The target is the gamma-glutamylcyclotransferase AIG2-like domain-containing protein from Candidatus Naiadarchaeales.
Target sequence: MPKETVYYFSYGTDRTISVLERRIMGPLGKSSLKASICAPFLFWKALGFKTLIPYGILPQGEKIKVNGVLYELTQSQFGRIVADHDKRYPNRWETRAFKVTIEEKHELGENEVTAQAFVLKNDAAVGVTTRELGQSGFVTTRPAL
Starting binder, the first template: QKENLNEELKLLIRFAKADKLKGLEPYTRFEGKDISVVRLSDNTFRVTVDGVPRIVRDESDLQ

Structure prediction before any mutation:
Amino acid sequence: MPKETVYYFSYGTDRTISVLERRIMGPLGKSSLKASICAPFLFWKALGFKTLIPYGILPQGEKIKVNGVLYELTQSQFGRIVADHDKRYPNRWETRAFKVTIEEKHELGENEVTAQAFVLKNDAAVGVTTRELGQSGFVTTRPAL
Amino acid sequence: QKENLNEELKLLIRFAKADKLKGLEPYTRFEGKDISVVRLSDNTFRVTVDGVPRIVRDESDLQ
């Protein structure tokens, strides 16, 4: 059966629902869920600070637990998220499927779903800017090790 | 496995070269090790592996 629904795992600024809704250009209409994935991850560390700032999933490397938010989107809404990322970060991000663990109680269903998340392209290390870090809106979090 | 670690460090160096933000240090875990890189100057980087730093002048210094 073709899916009208796409699960989207967010670890960036669109973990905040108002940011997500701006990017999908409309209300979500559903509750979001706290969730996590296991994936290789790039962080920033400010000089002199011990807090790690999440940046994004690397295409390869040692997997660690990364906390975020799971959204259930239509394919049209997911297309808008992808288009927004491509507009703001040309040639930087791609999407991949991940097994996502739901980290809060919910009525029924599986504790794990397959969801799309953004992954940094192999050769996308160039061109990172102050604006991208600010617009990514990564909340300073400790890695879930 | 040293070659795999060096390739991961080269990725962090490329990130550090592209980073326009002074004071930021890309970091990840790789094969059970904490690795990070900070750009000290245009061609000089401090590479840290499990807290042990060394100075690298170019990613070719990693092999």
Every structure and every effect on binding described here comes from computer prediction, not from a laboratory measurement.

Q: Take the template and make three mutations at once: R14K in the helix, and L24W and R29F in the first strand. What happens?

A: The candidate scores far below the template, which stays. In the template, Leu24 packs on the target's Trp44 and Ala46, Arg29 packs on Ile64, and Arg14 has no steady contact. In the candidate, the model cannot place the binder dependably, so no new contacts can be read. R29F removes a positive charge, which may contribute, but the three mutations are not separated.

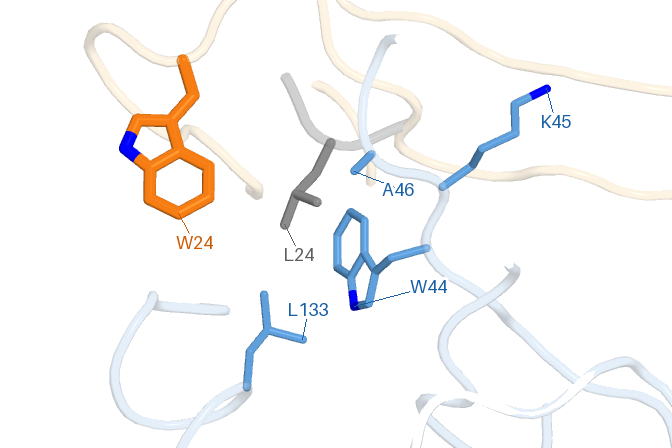
L24W, with the old side chain in gray, the new one in orange and the target's Trp44, Lys45, Ala46 and Leu133 in blue, the variant laid onto the earlier pose. The close-ups each come from a single predicted structure, whose polar contacts are dashed; the description keeps to bonds found in a majority of the models.

Q: Now D19Y, near the end of the helix, together with Y27L, in the middle of the strand. Does the template tolerate the pair?

A: No, it is predicted to bind far more weakly, and the template is kept. Asp19 touches nothing steadily. Tyr27 pairs backbone to backbone with the target's Phe43 and packs on Phe43 and Leu52. With both mutations the predicted placement is lost, so the contacts cannot say which one is responsible.

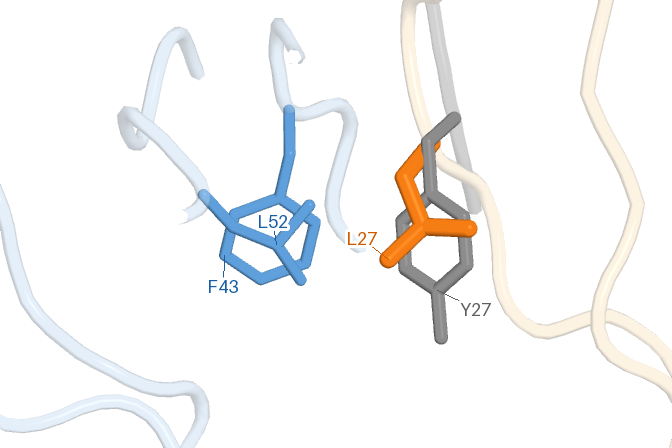
Y27L laid onto the earlier pose, with the target's Phe43 and Leu52.

Q: One mutation alone this time: L11Y, on the helix. What does an aromatic residue do here?

A: The candidate outperforms the template in silico and becomes the new template. Leu11 only grazed the target's Leu58, Asn122 and Ala125. Tyr11 packs on Leu58 and Asn122, and its side chain hydrogen-bonds to the backbone of Lys121. Tyr is larger than Leu and carries a hydroxyl, which probably accounts for the added contacts. Elsewhere, Leu24 now packs on Leu133 and Arg29 on Glu62.

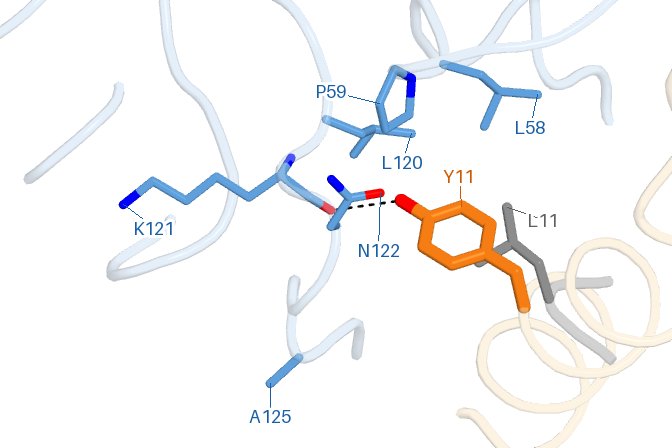
L11Y beside the target's Leu58, Pro59, Leu120, Lys121, Asn122 and Ala125.

Q: If Tyr works at 11, what about an even larger ring? Try Y11W, with F15Y one helical turn along.

A: This candidate ranks lower, and the template holds. Trp11 merely brushes the target's Asn122, giving up Leu58 and the hydrogen bond to Lys121. Tyr15 keeps Leu42 and Val126 and adds Leu58, but loses the packing Phe15 had on Trp44, Tyr55 and Leu120. The backbone pairing of Gly23 with Leu47 also goes. Trp lacks Tyr's hydroxyl, a likely reason for the lost hydrogen bond, though F15Y may share the blame.

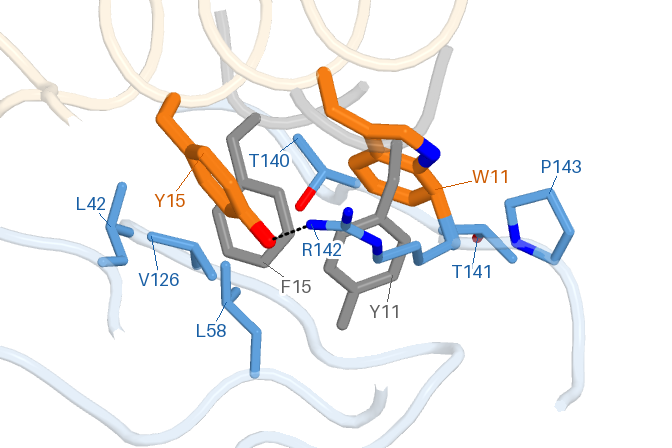
Y11W and F15Y, with the target's Leu42, Leu58, Val126, Thr140, Thr141, Arg142 and Pro143.

Q: Next, E3M in the leading loop and P26L in the strand. Is Pro26 worth keeping?

A: Apparently not: predicted binding is stronger, and this candidate becomes the template. Pro26 packed on the target's Trp44, whereas Leu26 lightly touches Leu42, Phe43 and Trp44. Residue 3 has no steady contact before or after. Glu8 gains a hydrogen bond to Gln60 and Leu12 packs on Leu42, while Phe15 loses Trp44 and Leu24 loses Leu133. Nonpolar Leu plausibly suits this nonpolar patch, but the two mutations were not tested apart.

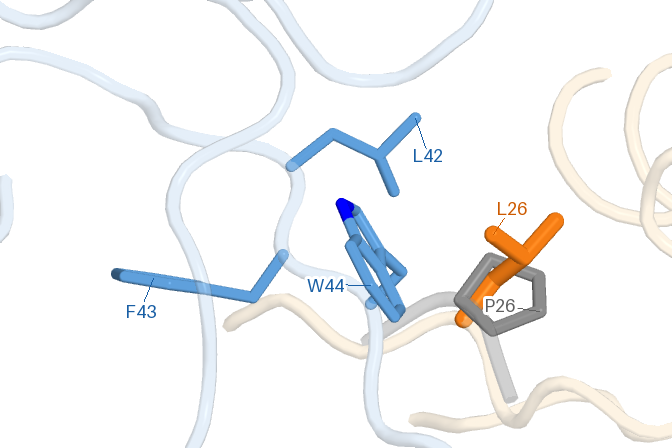
P26L against the target's Leu42, Phe43 and Trp44, the earlier binder laid onto the new pose.

Q: Consider the far end of the strand. What do F30Y and G32N do together?

A: They are predicted to bind more weakly than the template, which remains. Phe30 packs on the target's Gly61, but Tyr30 just touches Glu62. Asn32 keeps the backbone hydrogen bond that Gly32 makes to Glu62. Glu8 loses its hydrogen bond to Gln60. The lost packing at 30 is a reasonable suspect, since the contact at 32 survives.

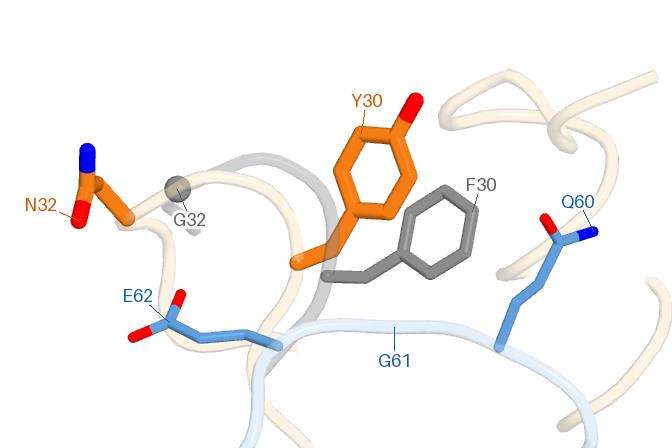
F30Y and G32N, with the target's Gln60, Gly61 and Glu62.

Q: Back to position 11, now with Y11H, plus E31R in the loop after the strand. Can His stand in for Tyr?

A: The candidate underperforms the template in silico and is set aside. Tyr11 packs on the target's Leu58 and bonds to the backbone of Lys121; His11 only grazes Asn122. Arg31 gains a backbone hydrogen bond to Glu62, where Glu31 had a light touch. However, Glu8 loses Gln60, Leu12 loses Leu42, and Arg29 loses its backbone pairing with Glu62. His is smaller than Tyr and may simply reach less.

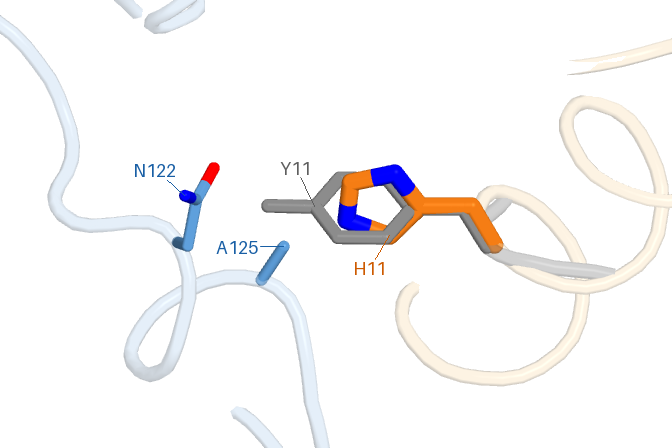
Y11H near the target's Asn122 and Ala125, the earlier binder laid onto the new pose.

Q: How about two trims, E8D on the helix and F30L on the strand?

A: This one scores far below the template, so nothing changes hands. Glu8 hydrogen-bonds to the target's Gln60, and Asp8 barely meets it. Phe30 packs on Gly61, while Leu30 makes only light contact with Gly61 and Glu62. Asp has the same charge as Glu but is shorter, which could explain the lost bond. The contacts look too modest to account for so large a drop.

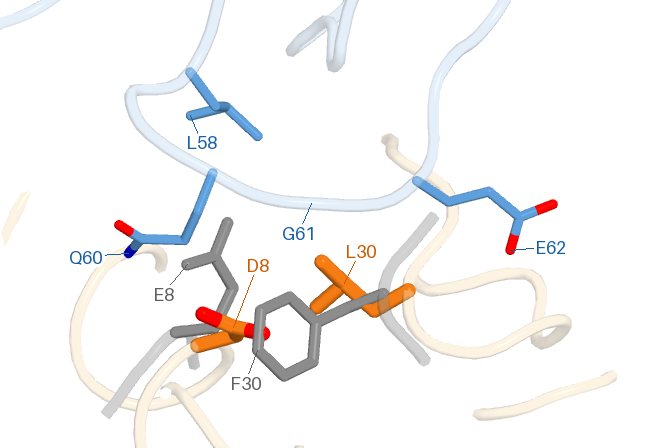
E8D and F30L, with the target's Leu58, Gln60, Gly61 and Glu62.

Q: Three mutations next: A18P in the helix, E25R in the first strand, K33V in the second. Where would you expect trouble?

A: Predicted binding is much weaker, and the template stays. Glu25 pairs with the target's Lys45 through the backbone, packs on it and forms a salt bridge. Ala18 lightly touches Leu133, and Lys33 lightly touches Glu62. In the candidate, no reliable placement remains. Pro fits poorly inside a helix, so A18P may be part of the cause, but nothing here isolates it.

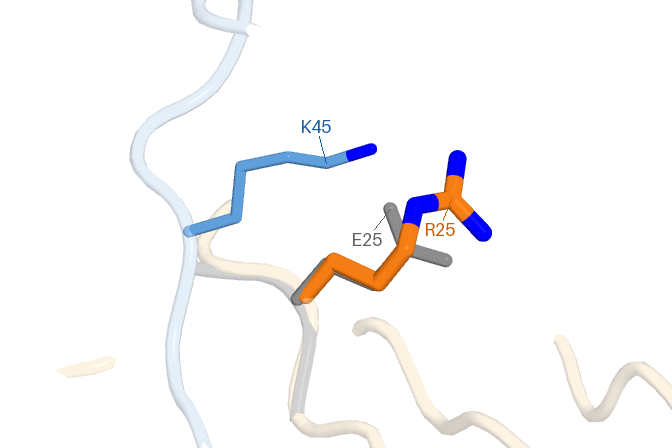
E25R laid onto the earlier pose, with the target's Lys45.

Q: Suppose the helix is left alone, and the mutations are E25I and K33R. Is that gentler?

A: No, the candidate again ranks far lower, and the template is retained. The same Glu25 contacts with the target's Lys45 are at stake, along with Lys33's light touch on Glu62, and again the model finds no dependable pose. K33R keeps the positive charge, so E25I looks the likelier culprit, although the pair was never split.

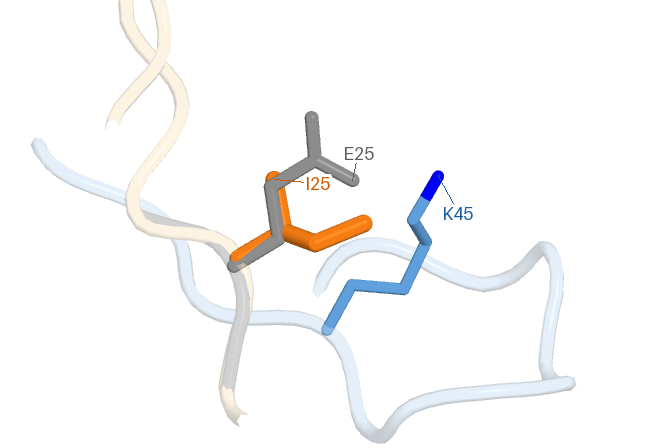
E25I laid onto the earlier pose, with the target's Lys45.

Q: Two helix positions now: E8M and D19E. Is it wise to give up the charge at 8?

A: Here it seems so: the candidate scores above the template and replaces it. Glu8's hydrogen bond to the target's Gln60 gives way to light contact between Met8 and both Leu58 and Gln60. Glu19 forms a salt bridge with Arg92, where Asp19 had no steady contact. The backbones of Gln1 and Met3 now hydrogen-bond to Gln60. Glu is longer than Asp, which may be how it reaches Arg92; the share owed to each mutation is unknown.

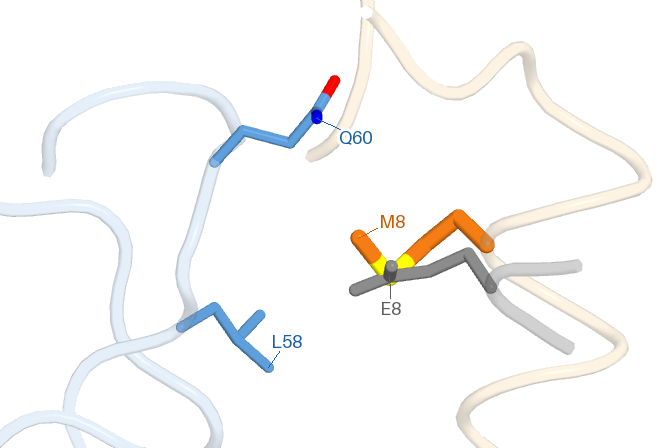
E8M beside the target's Leu58 and Gln60.

Q: What if a nonpolar loop residue turns acidic, with L21E alone?

A: The candidate scores level with the template, which is kept. Leu21 packs on the target's Pro143; Glu21 hardly touches Thr140. Tyr11 gains packing on Pro59, and Arg14 loses its packing on Val126. Leu21's contact seems to be worth little in the prediction.

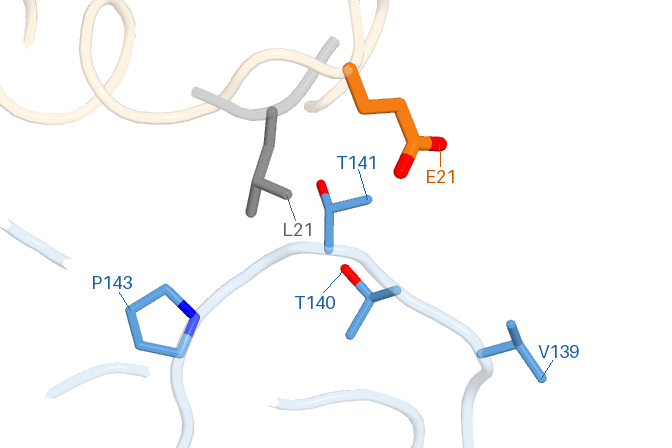
L21E, with the target's Val139, Thr140, Thr141 and Pro143.

Q: Try K2H in the leading loop with L24S in the strand. Does a small polar residue hurt at 24?

A: Not visibly: predicted binding is about the same, and the template stays. Ser24 still packs on the target's Trp44 but gives up Ala46, as might be expected of a smaller side chain. His2 grazes Gln60 just as Lys2 does. Gln1's backbone bond to Gln60 and Arg14's packing on Val126 disappear, without a clear penalty.

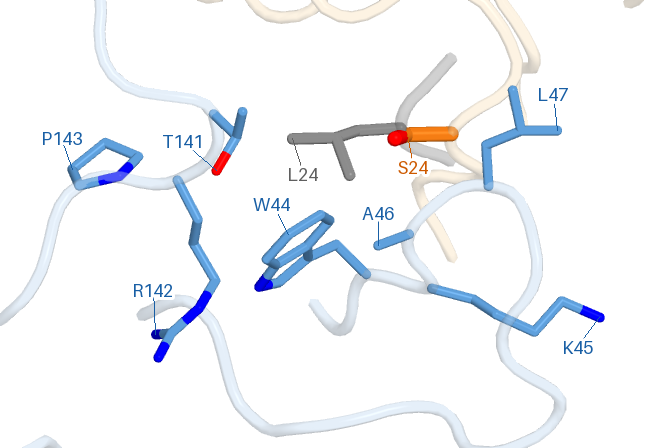
L24S from the pair with K2H, with the target's Trp44, Lys45, Ala46, Leu47, Thr141, Arg142 and Pro143.

Q: And L24S by itself?

A: Again it matches the template, with no replacement. Ser24 keeps the target's Trp44 and loses Ala46, and Gly23 no longer pairs with the backbone of Leu47. With the mutation isolated, we can say that the model tolerates Ser here; packing on Trp44 may be the part that counts.

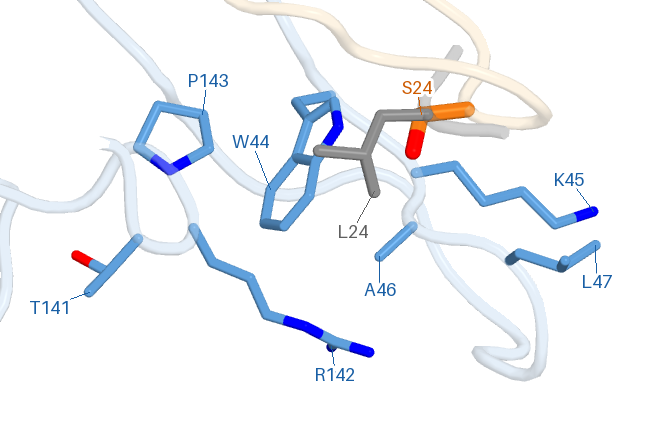
L24S as a single mutation, with the target's Trp44, Lys45, Ala46, Leu47, Thr141, Arg142 and Pro143.

Q: Now F15Y on the helix, K20F in the loop and E25K in the strand. Will Lys25 face Lys45 without cost?

A: The candidate neither gains nor loses appreciably, so the template continues. Tyr15 keeps the target's Tyr55 and Leu120, trading Leu42 and Ala125 for Ala124. Residue 20 has no steady contact either way. Lys25 loses the salt bridge to Lys45 but keeps the packing and backbone pairing, which may offset the meeting of like charges. Arg14 loses Val126.

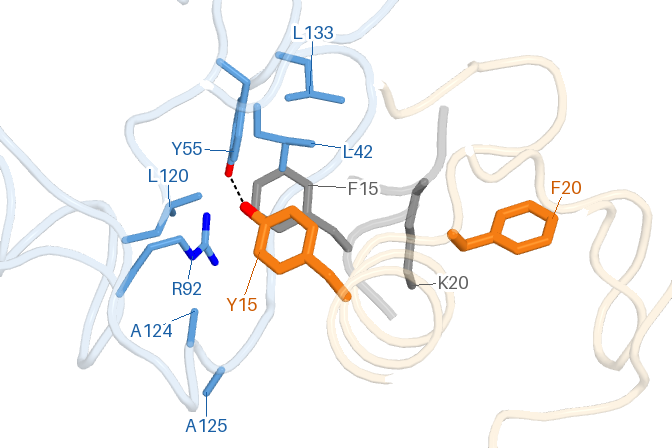
F15Y and K20F, with the target's Leu42, Tyr55, Arg92, Leu120, Ala124, Ala125 and Leu133.

Q: Position 24 once more, with L24N, alongside Q1E at the very start. Does Asn find a partner?

A: It does, yet the candidate ranks alongside the template and does not displace it. Asn24 packs on the target's Trp44, and its side chain hydrogen-bonds to the backbone of Leu47, while the packing on Ala46 goes. Glu1 keeps the backbone bond to Gln60. Gly23's pairing with Leu47 and Arg14's packing on Val126 are lost. The polar gain and these losses may roughly cancel.

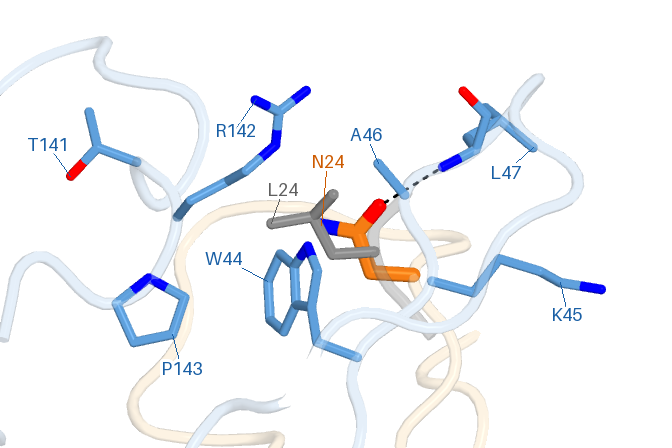
L24N, with the target's Trp44, Lys45, Ala46, Leu47, Thr141, Arg142 and Pro143.

Q: What about a charged side chain at 11? The mutations are Y11R and L24A.

A: Predicted binding is weaker, and the template survives. Arg11 bonds to the side chain and backbone of the target's Asn122 and packs on it, but gives up Leu58 and Lys121. Ala24 only skims Trp44 and Lys45. Leu12 loses Leu42, Gln1 loses Gln60 and Arg14 loses Val126, while Lys20 gains Thr129. Charged Arg may suit nonpolar Leu58 less well than Tyr does, but L24A could also contribute.

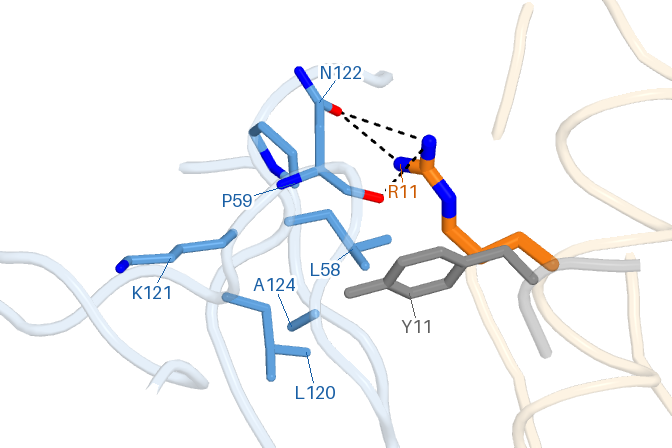
Y11R, with the target's Leu58, Pro59, Leu120, Lys121, Asn122 and Ala124.

Q: Finally for the strand's center, Y27K, joined by L21E and E31Q in the loops. Can Lys replace Tyr?

A: The candidate is predicted to bind more tightly and becomes the template. Lys27 keeps the backbone pairing with the target's Phe43 and the packing on Leu52, losing only the packing on Phe43. Glu21 has no steady contact, and Gln31 touches Glu62 as lightly as Glu31 did. Tyr11 gains Pro59, Arg14's side chain bonds to the backbone of Ala124 instead of packing on Val126, and Phe15 trades Leu42 and Ala125 for Val126. L21E alone changed little, so the gain probably needs Y27K, E31Q or the combination; the contacts do not settle which.

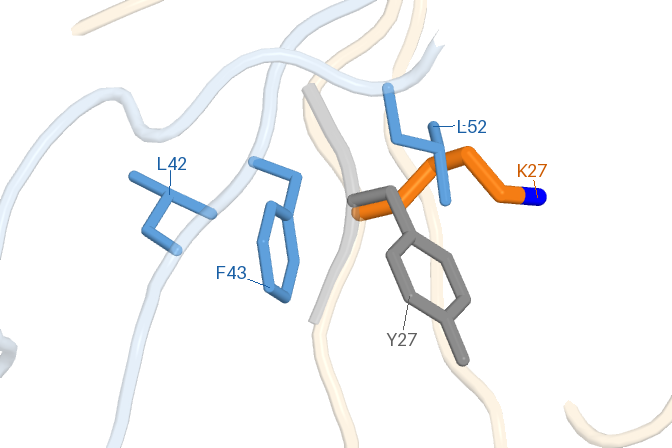
Y27K, with the target's Leu42, Phe43 and Leu52.

That last template is the best design overall, predicted to bind much more tightly than the starting one. Whether it binds in reality is unknown.
Best binder sequence: QKMNLNEMLKYLIRFAKAEKEKGLELKTRFQGKDISVVRLSDNTFRVTVDGVPRIVRDESDLQ

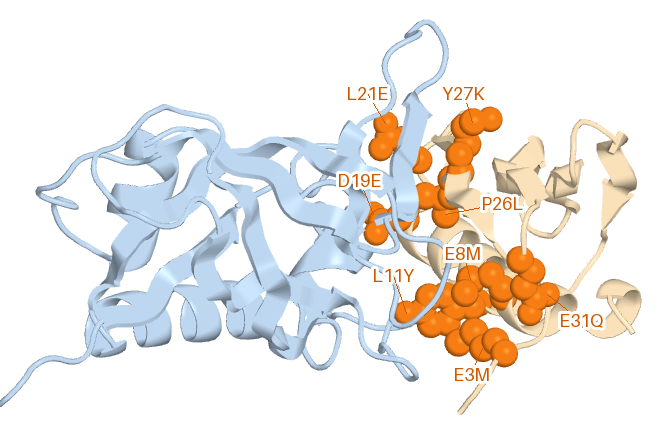
The whole complex, target in pale blue and binder in pale orange, with side chains that differ from the start as orange spheres.

So what does this target want from a binder? The predictions favor Tyr at 11, packing on the target's Leu58 and bonding to the backbone of Lys121; Trp, His and Arg all appear in weaker candidates, each with a companion mutation. They favor an aromatic residue at 15, against Tyr55 and Leu120, with Tyr tolerated in one combination. Leu at 26 suits the nonpolar surface of Leu42, Trp44 and Tyr55, and Met at 8 suits Leu58, though both arrived with partners.

Along the strand, backbone pairing with Phe43 and Lys45 is the feature to preserve. Position 27 accepts Lys, while Leu there coincided with a lost pose. Position 25 does well with Glu and tolerated Lys, but Ile and Arg appeared only in failed combinations. Position 24 is forgiving of Ser and Asn, provided Trp44 stays covered. Phe at 30 is the safer choice, since Tyr and Leu both came with weaker predictions. What the predictions advise against is Pro within the helix and, more generally, swaps that shed packing on Leu58 or Gly61, with the caution that most of these lessons come from mutations made together.